Biochemist: The target is the DUF4136 domain-containing protein from Ekhidna: MKKWIFIAFISLSGCSPRVVSYLNENAHFKTFETYRLVSAKSESKNVAPENSMIFDLIRQNIHNEMERRDYIKSNVTPDLTLRYEVVSNTRVENDNNQNFGLYPTFRINSRTIYESILLLELTDQNKKLVWQGSYDLAQEKKEKKASRAIEKAVGHIFTTFPYRAKSTLIDESLKSNNKKKESKK

The starting minibinder is: SESFTEEQARAFMERVAKSPRLRLAIRRYLARRLVEWLPPGESPLARELRRVRDPDEFLVSKLARLSLDSLTQVFFNIGNGDALGAARVIEAA

This is the structural model for those sequences.
Amino acid sequence: MKKWIFIAFISLSGCSPRVVSYLNENAHFKTFETYRLVSAKSESKNVAPENSMIFDLIRQNIHNEMERRDYIKSNVTPDLTLRYEVVSNTRVENDNNQNFGLYPTFRINSRTIYESILLLELTDQNKKLVWQGSYDLAQEKKEKKASRAIEKAVGHIFTTFPYRAKSTLIDESLKSNNKKKESKK
Amino acid sequence: SESFTEEQARAFMERVAKSPRLRLAIRRYLARRLVEWLPPGESPLARELRRVRDPDEFLVSKLARLSLDSLTQVFFNIGNGDALGAARVIEAA
């Protein structure tokens, strides 16, 4: 019998980025080619322009990582459903003439994204969890641009999902957040 | 071969439990799944969710009061596509 779960390592030594994830290595990866991206619940409550820019960045980076893995976006009977969610602390109550912050009123923008955790998940057609990864964007607080912080966060999460479409083989090149230079010389 | 075992789910949830922010994030994830997947009217929890103003926040609150063992069982059931099983764990707590 083989190990059936990829155990996430939380590295607190030095400055390594921390990803907490679950991967079902017994999923039927040979059958997976198409995915549908489903908008987060938090996005439906954050429709102002400053909010939508953040979610656009999240979506674009997710699509880039799935394309790198040869998955194809489709809304027609997809093999996988990919969901993302952004969770943040409630705004502090009594904050300088401010009122108690609630989860439903949490605003997600270029400032508050650094106080957020990004969660990504893949489920199969039977709603069984294939993969889940999470990343605390506080780890990217030195990044001046939210676009760069989001790119890094999504990339780090995806290092825990090393499967290409229609393959059961782990692709080791997918385990790094990948500033890998392609060979060019 | 199965999706995963309770031992594997516990190992994951023990890592989650070490981070208060990640605990909150995972509770919101599980709440979101229950709201989306729990068949309407097929359990006491499902009927209660129809009567509350904010089902997600209601479930986050309920999940916050669970022991690690019970929360692990909720995660295990959700991860195996068994929303009714997860609801039974919550109802029993």

Structural biologist: All structures here, and all verdicts on whether binding rises, falls or holds, are computed rather than measured.

Biochemist: In the binder's first helix, F12 rests against target V20, S21 and Y22. I'd welcome your opinion on whether F12S pushes affinity up or down.

Structural biologist: Far down, the prediction says. The mutant has no reliable bound structure, but serine is probably too small and polar to cover that strand as the ring does.

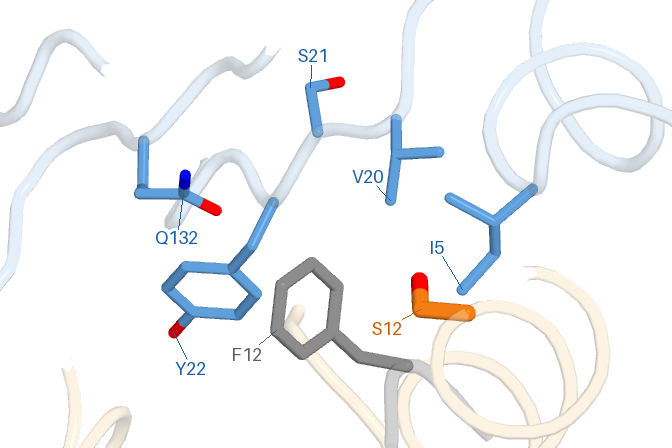
F12S near target V20, S21 and Y22, with the old side chain gray, the new one orange and target residues blue. Dashes in these pictures mark polar contacts in a single prediction; the text counts only contacts that most of the models share.

Biochemist: R33, in the binder's second helix, forms a salt bridge with target E121 and lies against the similarly charged R83. Does the binder bind better with R33E?

Structural biologist: No, predicted binding is worse, and the new contacts are uncertain. Glutamate might suit R83, but would presumably repel E121.

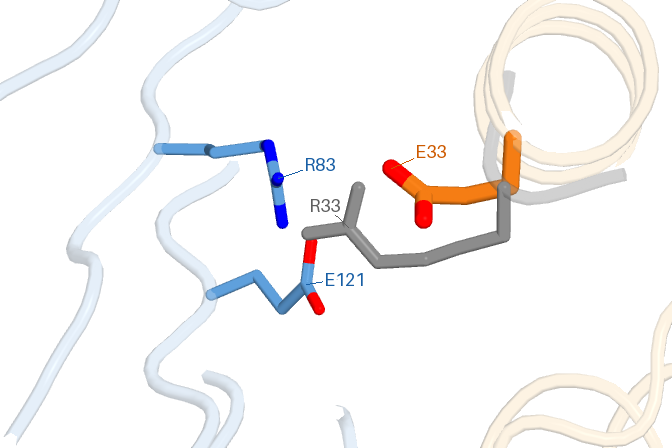
R33E beside target R83 and E121.

Biochemist: Binder R32 touches another positive residue, target K41. How does R32I, together with R33Y at the salt bridge, change affinity?

Structural biologist: It is expected to lower it greatly, leaving no dependable pose. Any relief from charge repulsion seems outweighed by losing both arginines.

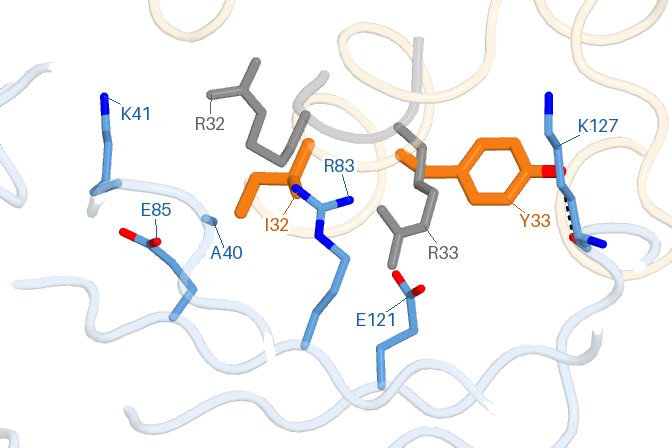
R32I and R33Y near target K41, R83 and E121.

Biochemist: G81, in a binder loop, just grazes target N126, K127 and K128. Could G81Q cost the binder some grip?

Structural biologist: Yes, the predicted grip loosens sharply. Without a trustworthy structure, I can only suggest that this loop needs glycine's small size or backbone freedom.

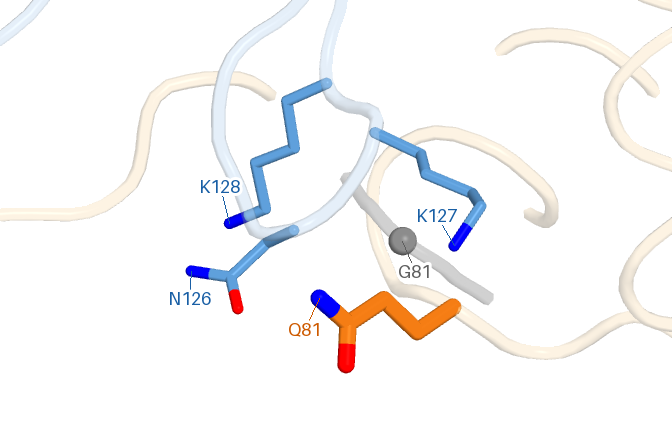
G81Q beside target N126, K127 and K128.

Biochemist: In the model, does R33Y alone, replacing the binder's link to target E121, tighten or loosen the complex?

Structural biologist: It loosens it. Tyrosine's placement is unclear, but it cannot form the salt bridge. The drop is smaller than with R32I included, suggesting that R32I does additional harm in that pair.

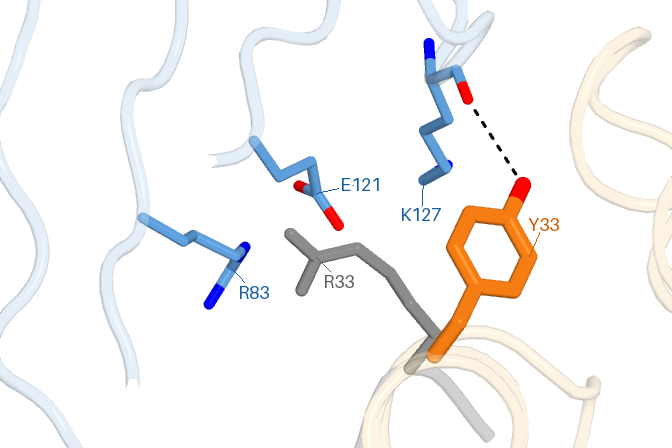
R33Y near target R83, E121 and K127.

Biochemist: Further along the second helix, binder W37 leans on target T123 and K127. How's binding affected by W37D plus R33D, opposite target E121?

Structural biologist: Very negatively in the prediction, with no clear docking arrangement. Two short acidic side chains probably sacrifice both the salt bridge and the aromatic packing, though I can't divide the blame.

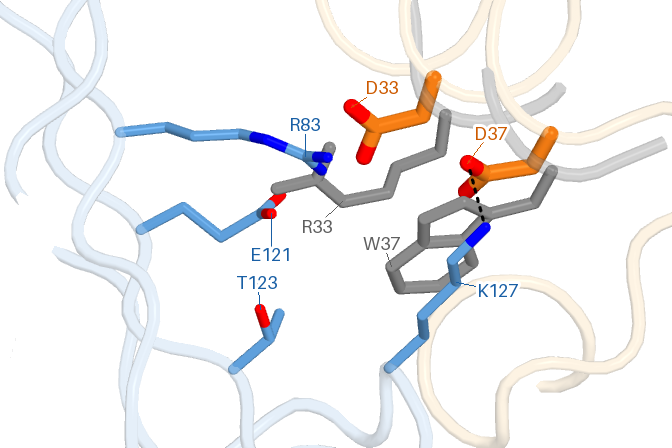
R33D and W37D near target R83, E121, T123 and K127.

Biochemist: Binder loop residue S3 brushes target N24 and K128, while L22, in the second helix, meets target V20. Would you expect S3E with L22E to push affinity up or down?

Structural biologist: Down, by the calculation. The geometry is unresolved. A charge against hydrophobic V20 is a plausible cost, but neither substitution appears alone.

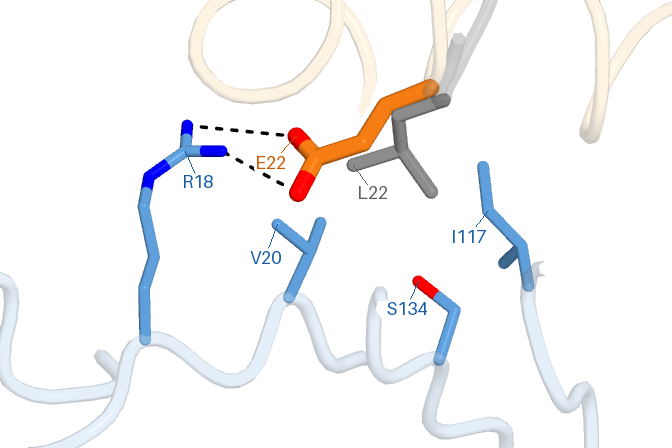
L22E near target R18, V20 and I117.

Biochemist: R15, in the binder's first helix, makes only glancing contact with target A8 and I10. Is binding better with R15W?

Structural biologist: No, it is predicted to be much worse, and the mutant can't be placed with confidence. Those faint contacts don't explain so large a loss.

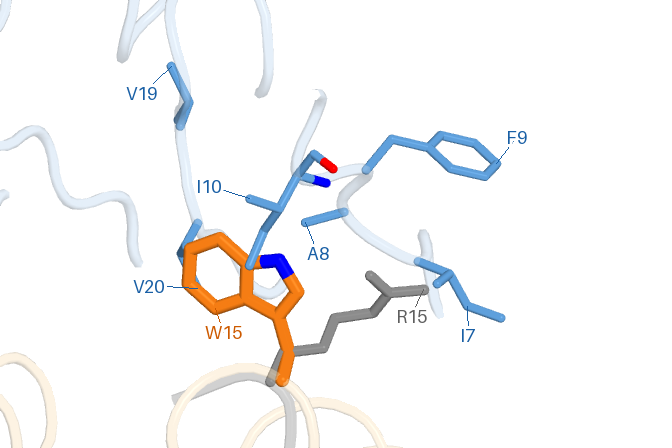
R15W laid onto the working design's pose, near target A8, I10 and V20.

Biochemist: In the second helix, binder A25 nestles against target V87, I117 and L119, and binder E36 forms a salt bridge with target R83. How does A25R with E36V change affinity?

Structural biologist: Computed affinity falls steeply, with no credible pose. Arginine may crowd the hydrophobic patch, and valine cannot pair with R83; either could matter.

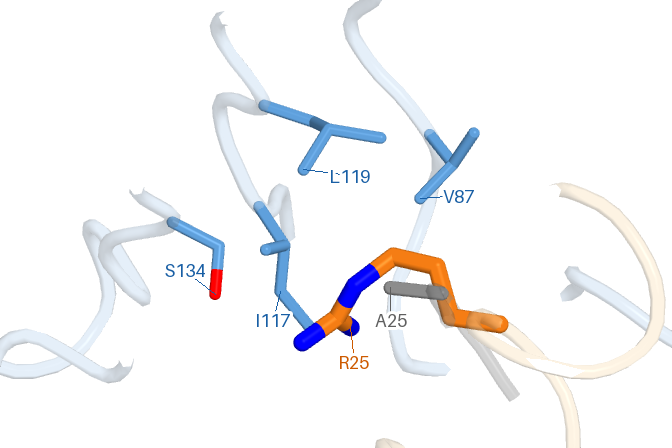
A25R among target V87, I117 and L119.

Biochemist: Could A25V at that same patch, with W37Q replacing the ring against target T123 and K127, cost some grip?

Structural biologist: Yes, the modelled grip loosens greatly, and the contacts are uncertain. Branched valine may fit the helix poorly, or the tryptophan's broad surface may be missed.

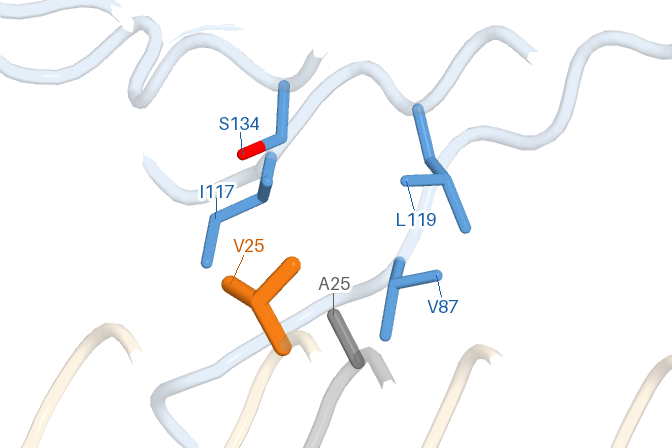
A25V among target V87, I117 and L119.

Biochemist: F12N replaces the binder's ring on target V20 through Y22, and R15V alters its light contact with target A8 and I10. Together, do they tighten or loosen the modelled complex?

Structural biologist: They loosen it severely, leaving no convincing arrangement. That fits a need for the ring, as F12S suggests, although R15V may contribute.

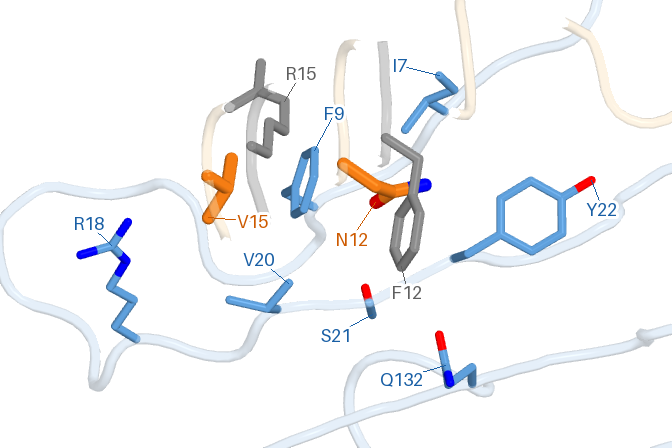
F12N and R15V near target V20, S21 and Y22.

Biochemist: How's binding affected by A25D alone, where the binder's methyl group meets target V87, I117 and L119?

Structural biologist: Very negatively, according to the prediction. No reliable pose emerges, but burying a carboxylate among those hydrocarbon side chains is likely to be costly.

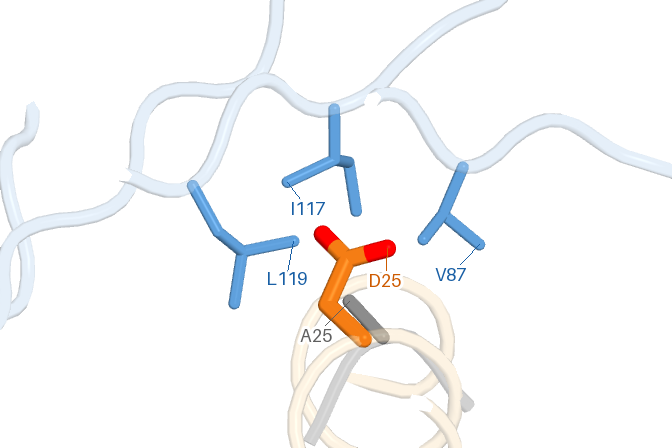
A25D laid onto the working design's pose, beside target V87, I117 and L119.

Biochemist: What's your view of R15F, at the binder arginine that skims target A8 and I10: does affinity go up or down?

Structural biologist: Predicted affinity goes a long way down, with the binding mode undetermined. Both aromatic replacements fare badly, so arginine's charge or flexibility may matter, though its contacts don't show why.

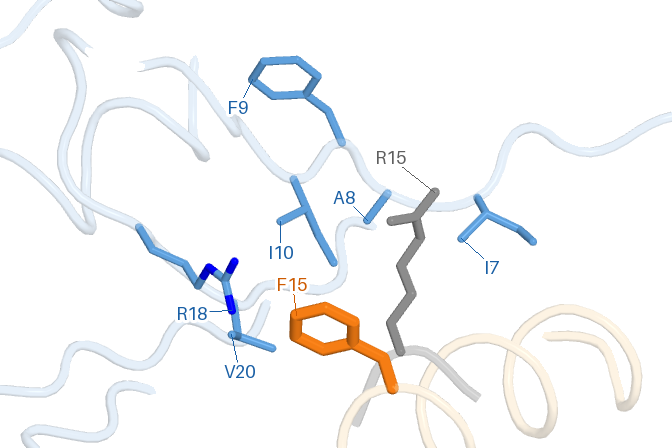
R15F near target A8, I10 and V20.

Biochemist: Does the binder bind better with R33A, which trims the side chain lying against target R83 and E121?

Structural biologist: No, far worse in the model, and without a settled pose. Alanine fares worse than glutamate or tyrosine, so I infer that side-chain reach and packing matter here alongside charge.

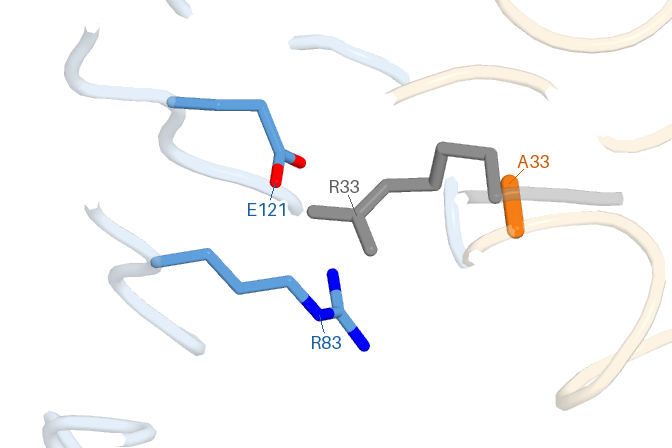
R33A beside target R83 and E121.

Biochemist: Binder loop residue D54 scarcely reaches target K45. How does D54Y, with R33W at the E121 salt bridge, change affinity?

Structural biologist: It is expected to lower it substantially, and the new contacts are unknown. Bulk may be no substitute for arginine's ion pair, but D54Y could share the responsibility.

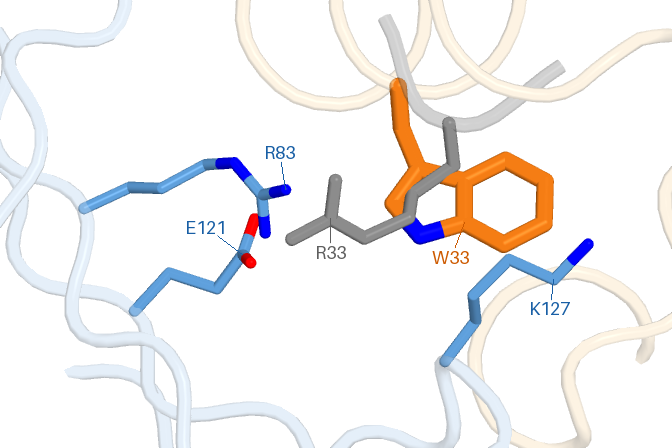
R33W near target R83, E121 and K127.

Biochemist: F75, in the binder's fifth helix, sits against target L129. Could F75Y cost the binder some grip?

Structural biologist: No, the predicted grip tightens greatly, and this mutant replaces the starting sequence as the working design. Y75 keeps the L129 contact and adds a hydrogen bond to target Q132, so the hydroxyl probably anchors an already well-placed ring.

Elsewhere, binder F4, F12 and R15 gain contacts with target L129, Q132 and V20, respectively, while binder W37 loses target T123.

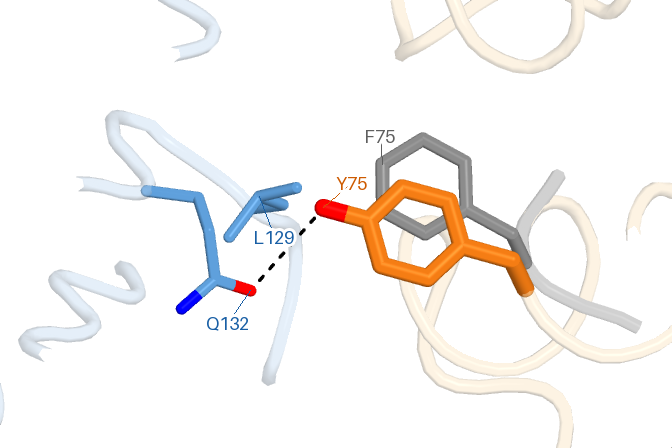
F75Y beside target L129 and Q132.

Biochemist: Binder Q8, in the first helix, touches and hydrogen-bonds to target Y22, and R28, in the second, rests on target V87. Does adding Q8D and R28Y tighten or loosen the modelled complex?

Structural biologist: It tightens it, so both join F75Y in the working design. D8 still touches Y22 without the hydrogen bond, and Y28 spans target E85 and V87. Binder R21 trades packing against target N89 for a hydrogen bond to it, and gains contact with target E115. The ring's wider coverage of the strand may help, but neither substitution can be credited separately.

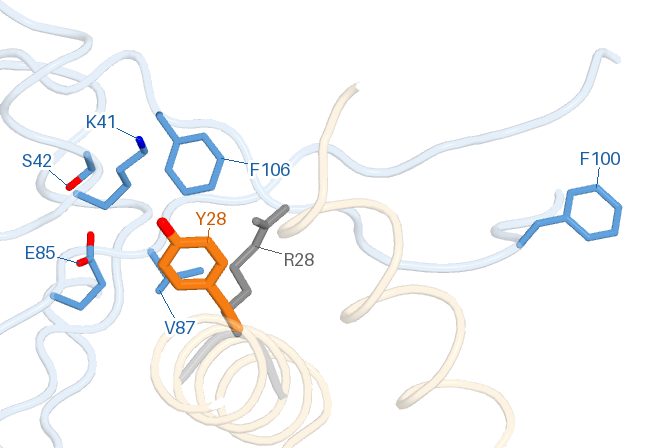
R28Y near target K41, E85 and V87.

Biochemist: In this working design, binder A25 contacts target V87 and I117. How's binding affected by A25Y?

Structural biologist: Very negatively in the prediction, so alanine stays. Tyrosine touches target V87, S88, N89 and I117 and hydrogen-bonds to the N89 backbone. Binder R21 and L22 gain some packing too, but R21 loses its hydrogen bond to N89 and its contact with I117, and binder L24 parts from N89. Despite its extra contacts, the large ring probably disturbs a close fit between helix and sheet.

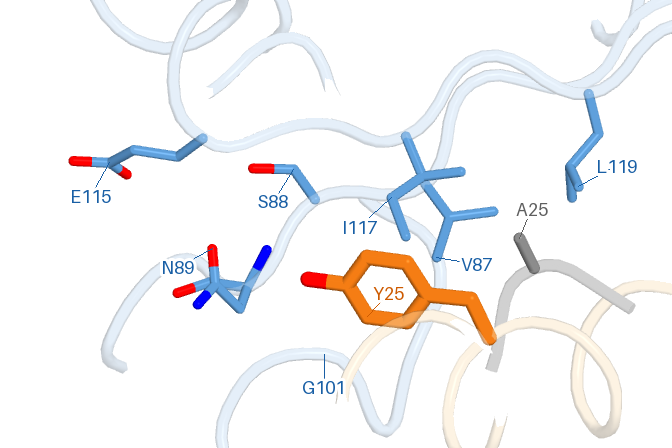
A25Y among target V87, S88, N89 and I117.

Biochemist: Which design ranks best overall?

Structural biologist: The one carrying Q8D, R28Y and F75Y, predicted to bind far better than the start, with a confidently modelled interface: SESFTEEDARAFMERVAKSPRLRLAIRYYLARRLVEWLPPGESPLARELRRVRDPDEFLVSKLARLSLDSLTQVYFNIGNGDALGAARVIEAA

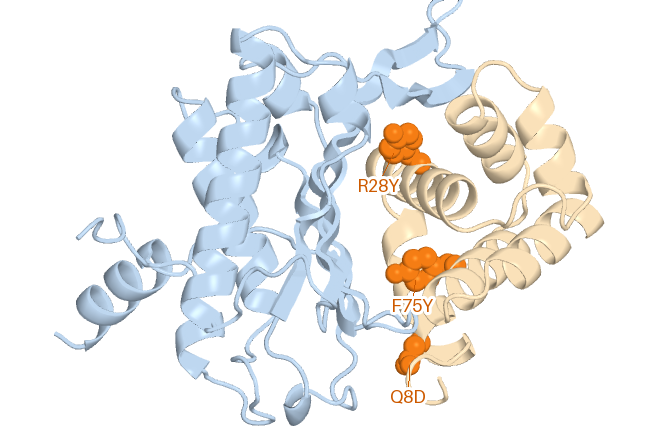
The whole final complex, with the target pale blue, the binder pale orange and the Q8D, R28Y and F75Y side chains as orange spheres.

Biochemist: What does this target want from a binder?

Structural biologist: The predictions favor aromatic rings laid against its strands, with polar groups meeting specific partners. The clearest case is binder Y75, which covers target L129 and hydrogen-bonds to Q132. Binder F12 suits target V20 through Y22, and binder D8 and Y28 are favored as a pair.

Along the second helix, they favor a small alanine at 25 against target V87 and I117, and a long, positive arginine at 33 reaching target E121. Binder R15 and G81 are worth keeping despite their faint starting contacts; in the final model they hydrogen-bond to the backbones of target S21 and K127, respectively. Keeping binder L22, R32, E36 and W37 looks prudent, though that evidence comes only from combined substitutions.

They disfavor charge or bulk at binder position 25, small polar residues at 12, aromatics at 15, glutamine at 81, and giving up the arginine at 33, even with a positive target residue beside it.